# Mutating an antibody Fv against a DUF2384 protein

The target is a bacterial DUF2384 domain-containing protein: MDFNPHIMRDIFDKAAALHNGDKDKASEWMTSPNADFNGYAPLNICKPYEGAVKVDQYLTHKLAQKNNR

The starting Fv, numbered sequentially along each chain: VH: QVQLVQSGGEVKKPGASVKVSCKASGYTFTNSLISWVRQAPGQGLEWMGWIITNNGNTNYEQKFQGRVTMTTDTSTGTAYMELRSLTSDDTAVYYCARYLYFLIDGSLFLEDVVWGQGTTVTVSS VL: DIQLTQSPDSLAVSLGERATINCKSSQSLYSSKYGANRLAWYQQKPGQPPKLLIYWADIRDSGVPDRFSGSGSGTDFTLTISSLQAEDVAVYYCQQYNPDTWTFGGGTKVDIK

Here is the predicted structure of the unmutated complex.
């Protein structure tokens, strides 16, 4: 089972929140190579459910940091 | 803000063609699926087809194959739907709708959709 | 091709009461690849374009009130409005979106009793 839609909905919402509600920037972030994911795009990490959980947790942490600033 | 603005209403005679435009703003046009849907007076929604803006790939409902052509102009951010050989049965409001297109193994996601205001096409003798 | 049959064609529900709309597909809409059903629900008010409410059978689109919920699997699907509001008077359509062809149901008109 690839790209579970429910956790992907949560991930996209968090990515959009990190980009001030800009869904196009969130989509770009999801598909761009990222050093925090060993040079893989976050979307590529999300294919198996356990990878999606890692990306979701990463975004939760980043949002907490943004809100504490 | 994402916005779709369609061309104005048209009155056509049977046998003519109509080309409806759908101009997009407020997003990256090449990351979209544009669906065309029509609605005859007092009737339900009827899917006509879609086009993927980043590669121009189309998929038409069988009833419209051979009569419909969907295209895009990425330089202006505009999608077009041309319907040929019109009959009175083609009298309808024609809508464009943008879906945030997201390629995962060639599959489509429906995560955000914006509709144009609709274009009334009337076909009468 | 896939046929979608909605029922009822129309219903009247008192303010604050539950509205239930059914959609039956001639073929399963389940995708084993994604573990979900390719079924969406739209709301359309007179003179307006449709508005997406639900996709993947049970995921609310952004900004859709919690009183809207989708359920079902395979061939049988339901849209529920848990507490009908005046602004919910509309026609509701189900839609299947398999990659080959998209299909809308015939619509269900919801009015206040």

All structures and binding effects described here are computed predictions, not laboratory measurements.

## VH Glu111→Met

Problem: What happens when this CDR-H3 acid becomes hydrophobic?

Solution: The mutation is predicted to boost binding, and the mutant becomes the parent. Both side chains rest against target Phe12, but uncharged methionine probably suits an aromatic neighbour better. VH Phe109 also gains contact with target Phe3.

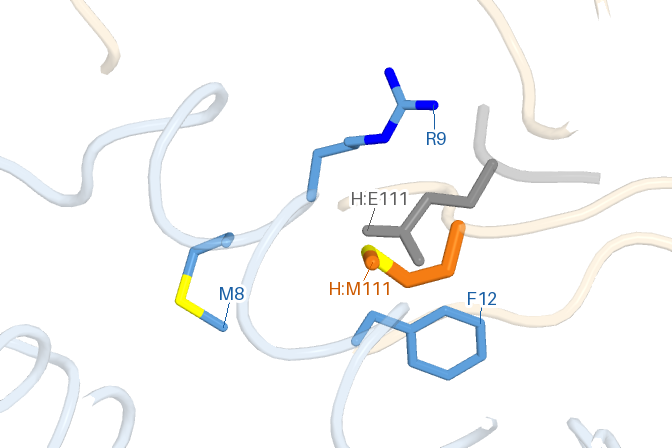
VH Glu111→Met near target Met8, Arg9 and Phe12, with the old side chain gray, the new one orange and target residues blue. These views use one predicted model apiece and draw its polar contacts as dashes; the text counts only contacts that most of the models share.

## VL Ile59→Leu

Problem: Does branching matter at this CDR-L2 position?

Solution: Predicted binding is essentially unchanged, so the parent stays. The two isomers cover the same helical residues, target Pro5, His6 and Arg9.

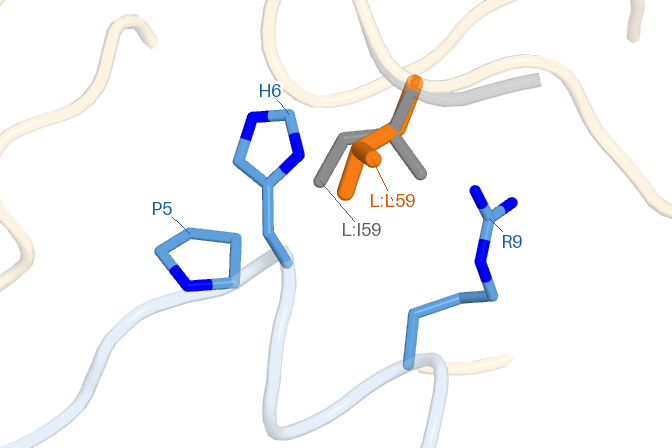
VL Ile59→Leu beside target Pro5, His6 and Arg9.

## VH Asp105→Tyr + VH Ser107→Phe

Problem: What do two more rings in CDR-H3 do?

Solution: Predicted binding holds level, and neither is kept. Both rings reach target Phe3, and Tyr105 also meets target Leu43 and Asn44, where the old residues contributed little. VH Tyr27 and Arg98 lose target Asp24, however, perhaps cancelling the benefit.

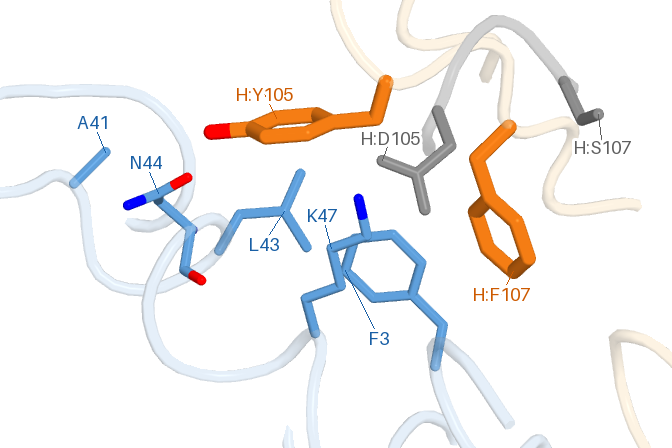
VH Asp105→Tyr + VH Ser107→Phe with target Phe3, Leu43, Asn44 and Lys47.

## VH Phe102→Glu

Problem: Can an acid replace this CDR-H3 ring?

Solution: The swap is predicted to diminish binding. Phenylalanine lies against target Phe12, Ser27, Met30, Thr31 and Leu43, whereas glutamate offers only a hydrogen bond to Ser27. That seems poor compensation on a largely hydrophobic patch.

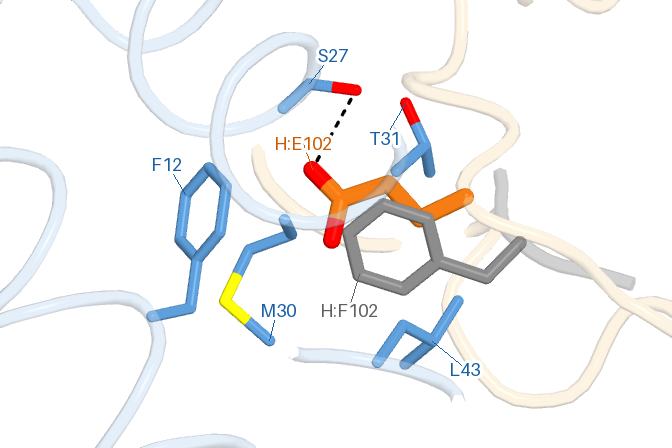
VH Phe102→Glu among target Phe12, Ser27, Met30, Thr31 and Leu43.

## VH Ser107→Phe + VH Asp112→Tyr + VL Ile59→Leu

Problem: How do two familiar mutations fare alongside a CDR-H3 tyrosine?

Solution: The result is a large predicted gain, and all three carry forward. Phe107 reaches target Phe3 and Leu43, which serine missed. Tyr112 gives up aspartate's salt bridge to target Lys23 but still lies against it, adding packing on target Phe12 and a hydrogen bond to its backbone. Leu59 retains target Pro5 and His6. Since leucine alone was neutral, the rings are the likelier contributors, though neither is isolated.

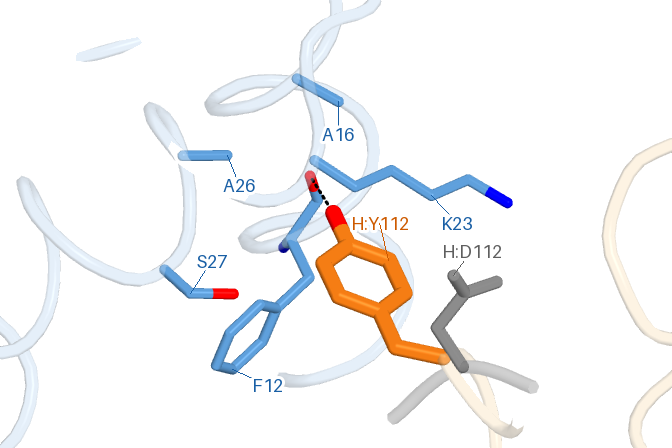
VH Asp112→Tyr with target Phe12, Ala16, Lys23, Ala26 and Ser27.

## VH Asn54→Ala + VH Phe107→Thr + VH Tyr112→Asp

Problem: What follows from shrinking both new rings and a CDR-H2 residue?

Solution: Predicted binding falls steeply. Thr107 loses target Phe3 and Leu43, Asp112 recovers the salt bridge to target Lys23 but abandons Phe12, and the Fv shifts. Position 54 makes no lasting contact either way, so lost aromatic packing is the likely cause.

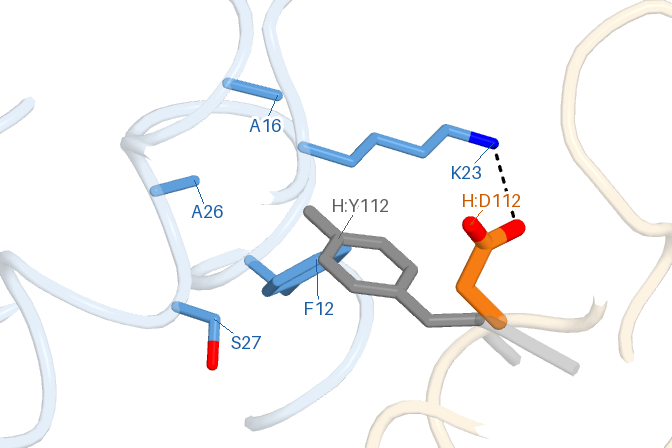
VH Tyr112→Asp near target Phe12 and Lys23.

## VH Tyr27→Lys

Problem: How does a positive charge in CDR-H1 fare beside target acids?

Solution: It brings a large predicted loss. Lysine forms a salt bridge with target Asp22, but tyrosine's packing on target Asp24 disappears. The Fv moves and VH Phe107 leaves target Phe3 and Leu43, suggesting that the tyrosine helps set the orientation.

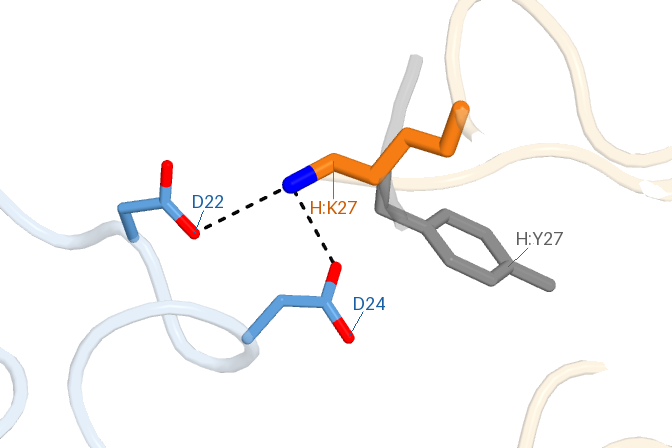
VH Tyr27→Lys near target Asp22 and Asp24, with the old binder laid onto the new pose.

## VL Ser32→Arg + VL Gly35→Phe + VL Asp58→Gln

Problem: What do larger side chains do in CDR-L1 and CDR-L2?

Solution: Together they are predicted to diminish binding sharply. The originals only graze target Met1 or His6, and among their replacements just Phe35 brushes the target, at Asp2. These faint contacts explain little, although VH Ile104 also loses target Asn44.

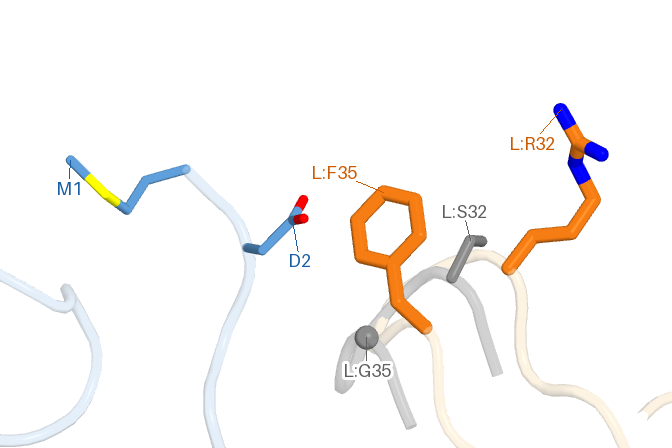
VL Gly35→Phe + VL Ser32→Arg near target Met1 and Asp2.

## VH Met111→Asp

Problem: What if position 111 becomes acidic again?

Solution: A predicted loss follows. In this parent, methionine lies along target Arg9, while aspartate gives up that contact and sits near target Asp13, where repulsion is plausible. Methionine has now outperformed both acids.

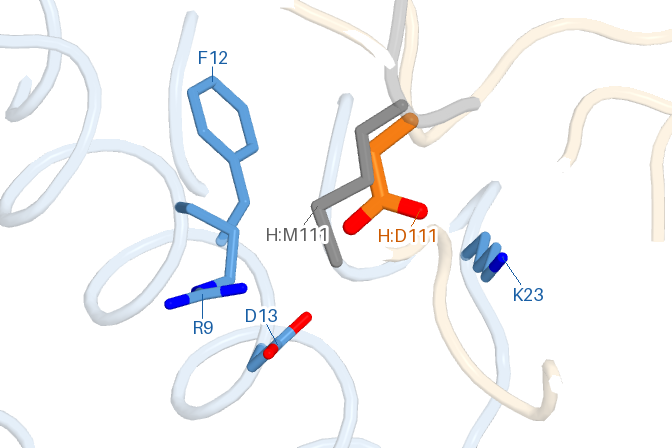
VH Met111→Asp with target Arg9, Phe12, Asp13 and Lys23.

## VH Tyr27→Glu + VH Tyr112→Gln + VL Tyr34→Gly

Problem: What is the effect of replacing three interface tyrosines?

Solution: The mutant is predicted to diminish binding greatly. Glu27 still touches target Asp24 but brings a like charge near it and Asp22. Gln112 keeps target Lys23 but loses Phe12, and Gly34 in CDR-L1 surrenders packing on target Asp2 and Phe3. The Fv shifts, and no single mutation can be blamed.

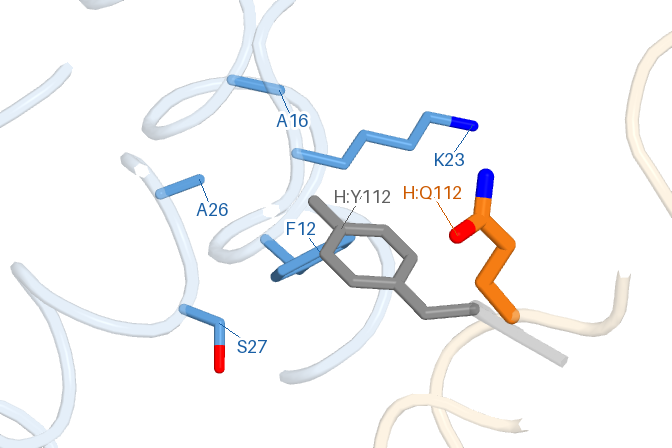
VH Tyr112→Gln near target Phe12 and Lys23.

## VH Gly26→Pro + VH Leu100→Lys + VL Asp58→Ser

Problem: How does a CDR-H3 lysine fare with two peripheral changes?

Solution: The predicted loss is large. Leu100 rests on target Ser27, whereas lysine only skims it and Asp24. Pro26 and Ser58 lose faint contacts with target Asp24 and His6, respectively. VH Phe102 also leaves target Phe12, so the hydrophobic centre may be disturbed.

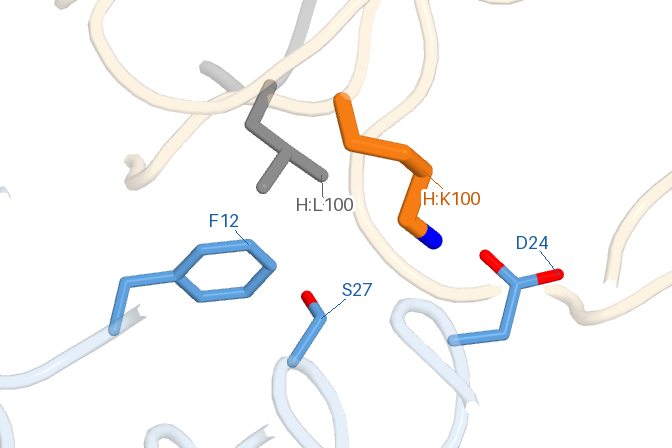
VH Leu100→Lys with target Phe12, Asp24 and Ser27.

## VL Ala36→Gly + VL Tyr55→Trp

Problem: What comes of trimming CDR-L1 and enlarging a framework ring?

Solution: The pair is predicted to diminish binding. Gly36 loses a light touch on target Pro5, and tryptophan, like tyrosine, hardly reaches target Arg9. The Fv shifts and VH Phe107 loses target Leu43, so the effect may be indirect.

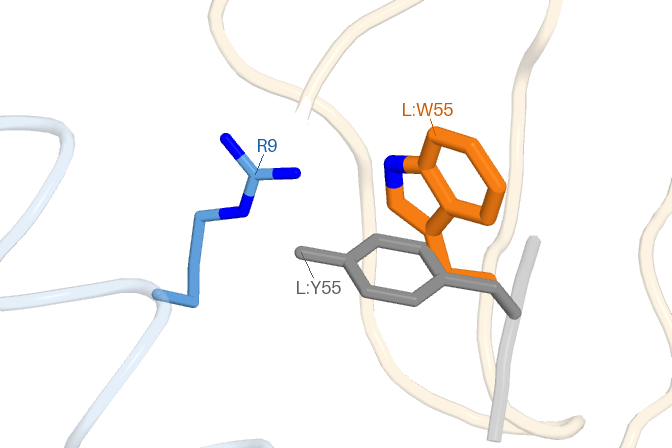
VL Tyr55→Trp beside target Arg9.

## VL Tyr34→Phe

Problem: Does this CDR-L1 hydroxyl matter?

Solution: Removing it gives a predicted loss. The ring keeps target Phe3 but trades Asp2 for Pro5, while VH Phe107 loses target Phe3. The hydroxyl may help place the ring at this polar edge, though no hydrogen bond from it is evident.

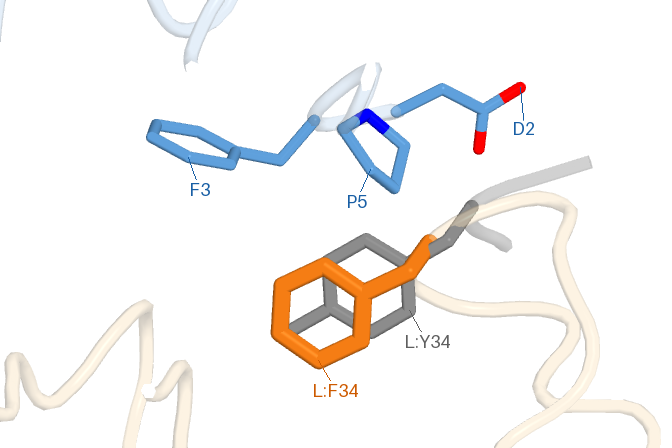
VL Tyr34→Phe with target Asp2, Phe3 and Pro5.

## VH Tyr112→Phe + VL Tyr55→Ala

Problem: What happens when one tyrosine loses its hydroxyl and another its ring?

Solution: This pair is predicted to boost binding and becomes the parent. Phe112 stays against target Phe12 and Lys23 without the backbone hydrogen bond, suggesting that the ring is what counts. Ala55 drops a marginal contact with target Arg9, which VH Phe109 now reaches, and VH Phe107 adds target Met8. Either mutation could be responsible.

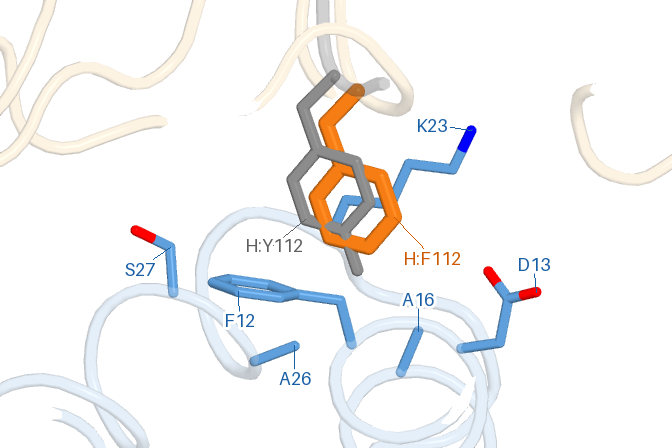
VH Tyr112→Phe among target Phe12, Asp13, Ala16 and Lys23.

## VH Phe102→His + VL Arg60→Asp

Problem: How does a polar ring fare alongside a CDR-L2 charge reversal?

Solution: A large loss is predicted. Asp60 keeps the backbone hydrogen bond to target Arg9 and adds a salt bridge. His102, however, leaves target Phe12, Thr31 and Leu43 for Phe3, and the Fv moves. As with glutamate, polarity at 102 seems a poor fit.

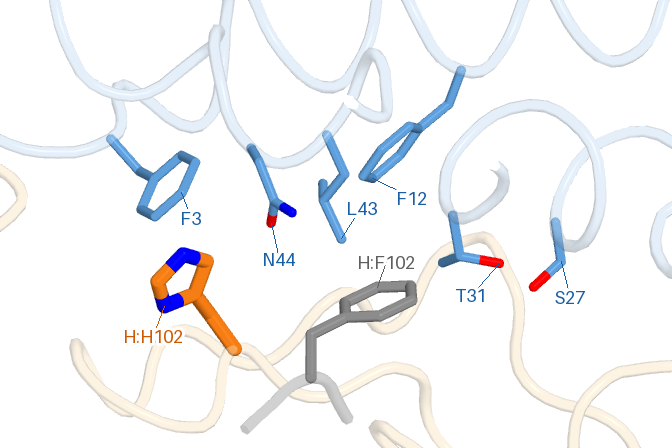
VH Phe102→His with target Phe3, Phe12, Thr31 and Leu43.

## VH Phe109→Pro + VL Gly35→Phe

Problem: What if CDR-H3 gives up a phenylalanine and CDR-L1 gains one?

Solution: Predicted binding drops heavily. Pro109 loses the ring's contacts with target Arg9 and Phe12 and may reshape the loop. Phe35 settles against target Met1, which glycine only brushed, but that apparently cannot compensate.

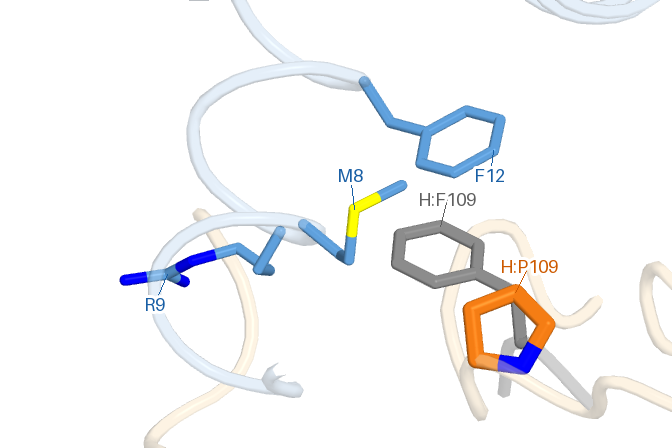
VH Phe109→Pro near target Met8, Arg9 and Phe12.

## VH Tyr27→Asn + VL Ala36→Leu + VL Ser62→His

Problem: How does a smaller CDR-H1 residue combine with two larger VL residues?

Solution: The combination yields a large predicted loss. Leu36 adds packing on target Phe3 and Pro5, and His62 meets target Arg9 and hydrogen-bonds to Asp13. Asn27 still touches target Asp24 but loses a backbone hydrogen bond to it. The Fv shifts, as with every replacement of Tyr27, though the VL mutations may contribute.

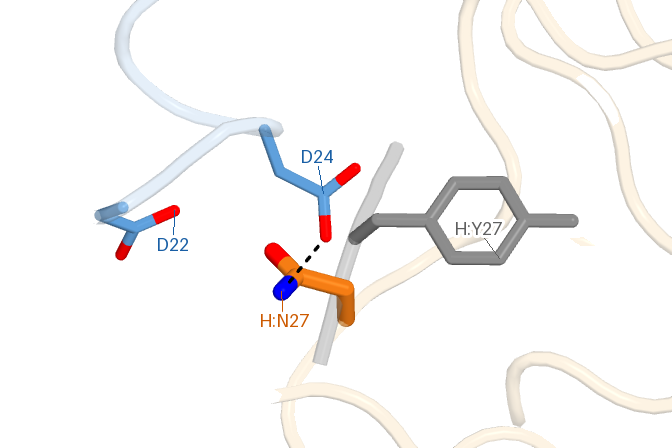
VH Tyr27→Asn beside target Asp22 and Asp24.

## What this target wants from a binder

The best design is the parent formed by VH Tyr112→Phe + VL Tyr55→Ala. It has a confidently modelled interface and a large predicted gain over the start, from which it differs by VH Ser107→Phe + VH Glu111→Met + VH Asp112→Phe + VL Tyr55→Ala + VL Ile59→Leu.

Its sequence is: VH: QVQLVQSGGEVKKPGASVKVSCKASGYTFTNSLISWVRQAPGQGLEWMGWIITNNGNTNYEQKFQGRVTMTTDTSTGTAYMELRSLTSDDTAVYYCARYLYFLIDGFLFLMFVVWGQGTTVTVSS VL: DIQLTQSPDSLAVSLGERATINCKSSQSLYSSKYGANRLAWYQQKPGQPPKLLIAWADLRDSGVPDRFSGSGSGTDFTLTISSLQAEDVAVYYCQQYNPDTWTFGGGTKVDIK

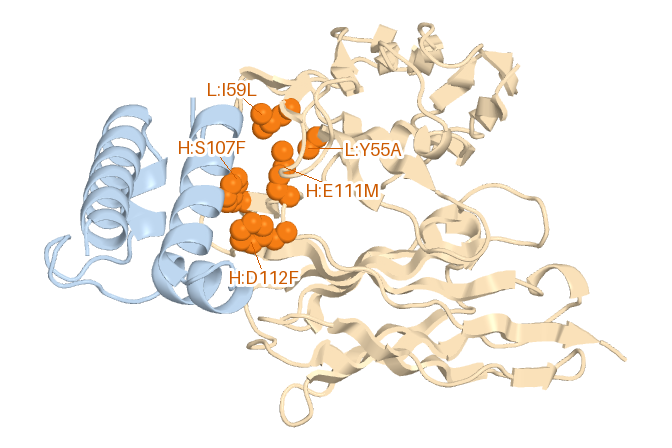
The final complex, with the target pale blue, the binder pale orange and side chains that differ from the start as orange spheres.

The predictions favor a hydrophobic CDR-H3 covering target Phe3, Phe12 and Leu43. That means phenylalanine at VH 102, 107 and 109, with Leu100 and Ile104 alongside, methionine at VH 111, and an aromatic ring at VH 112 against target Phe12 and Lys23.

At the edges, they favor VH Tyr27 against target Asp24 and VL Tyr34 against target Asp2 and Phe3. VL 59 accepts leucine or isoleucine over target Pro5 and His6, and VL 55 can be small.

They disfavor polar replacements for VH Phe102, acids at VH 111 and removal of the VH Tyr27 ring. Above all, avoid trading aromatic packing for a salt bridge or hydrogen bond, since mutants that do so repeatedly show a predicted loss.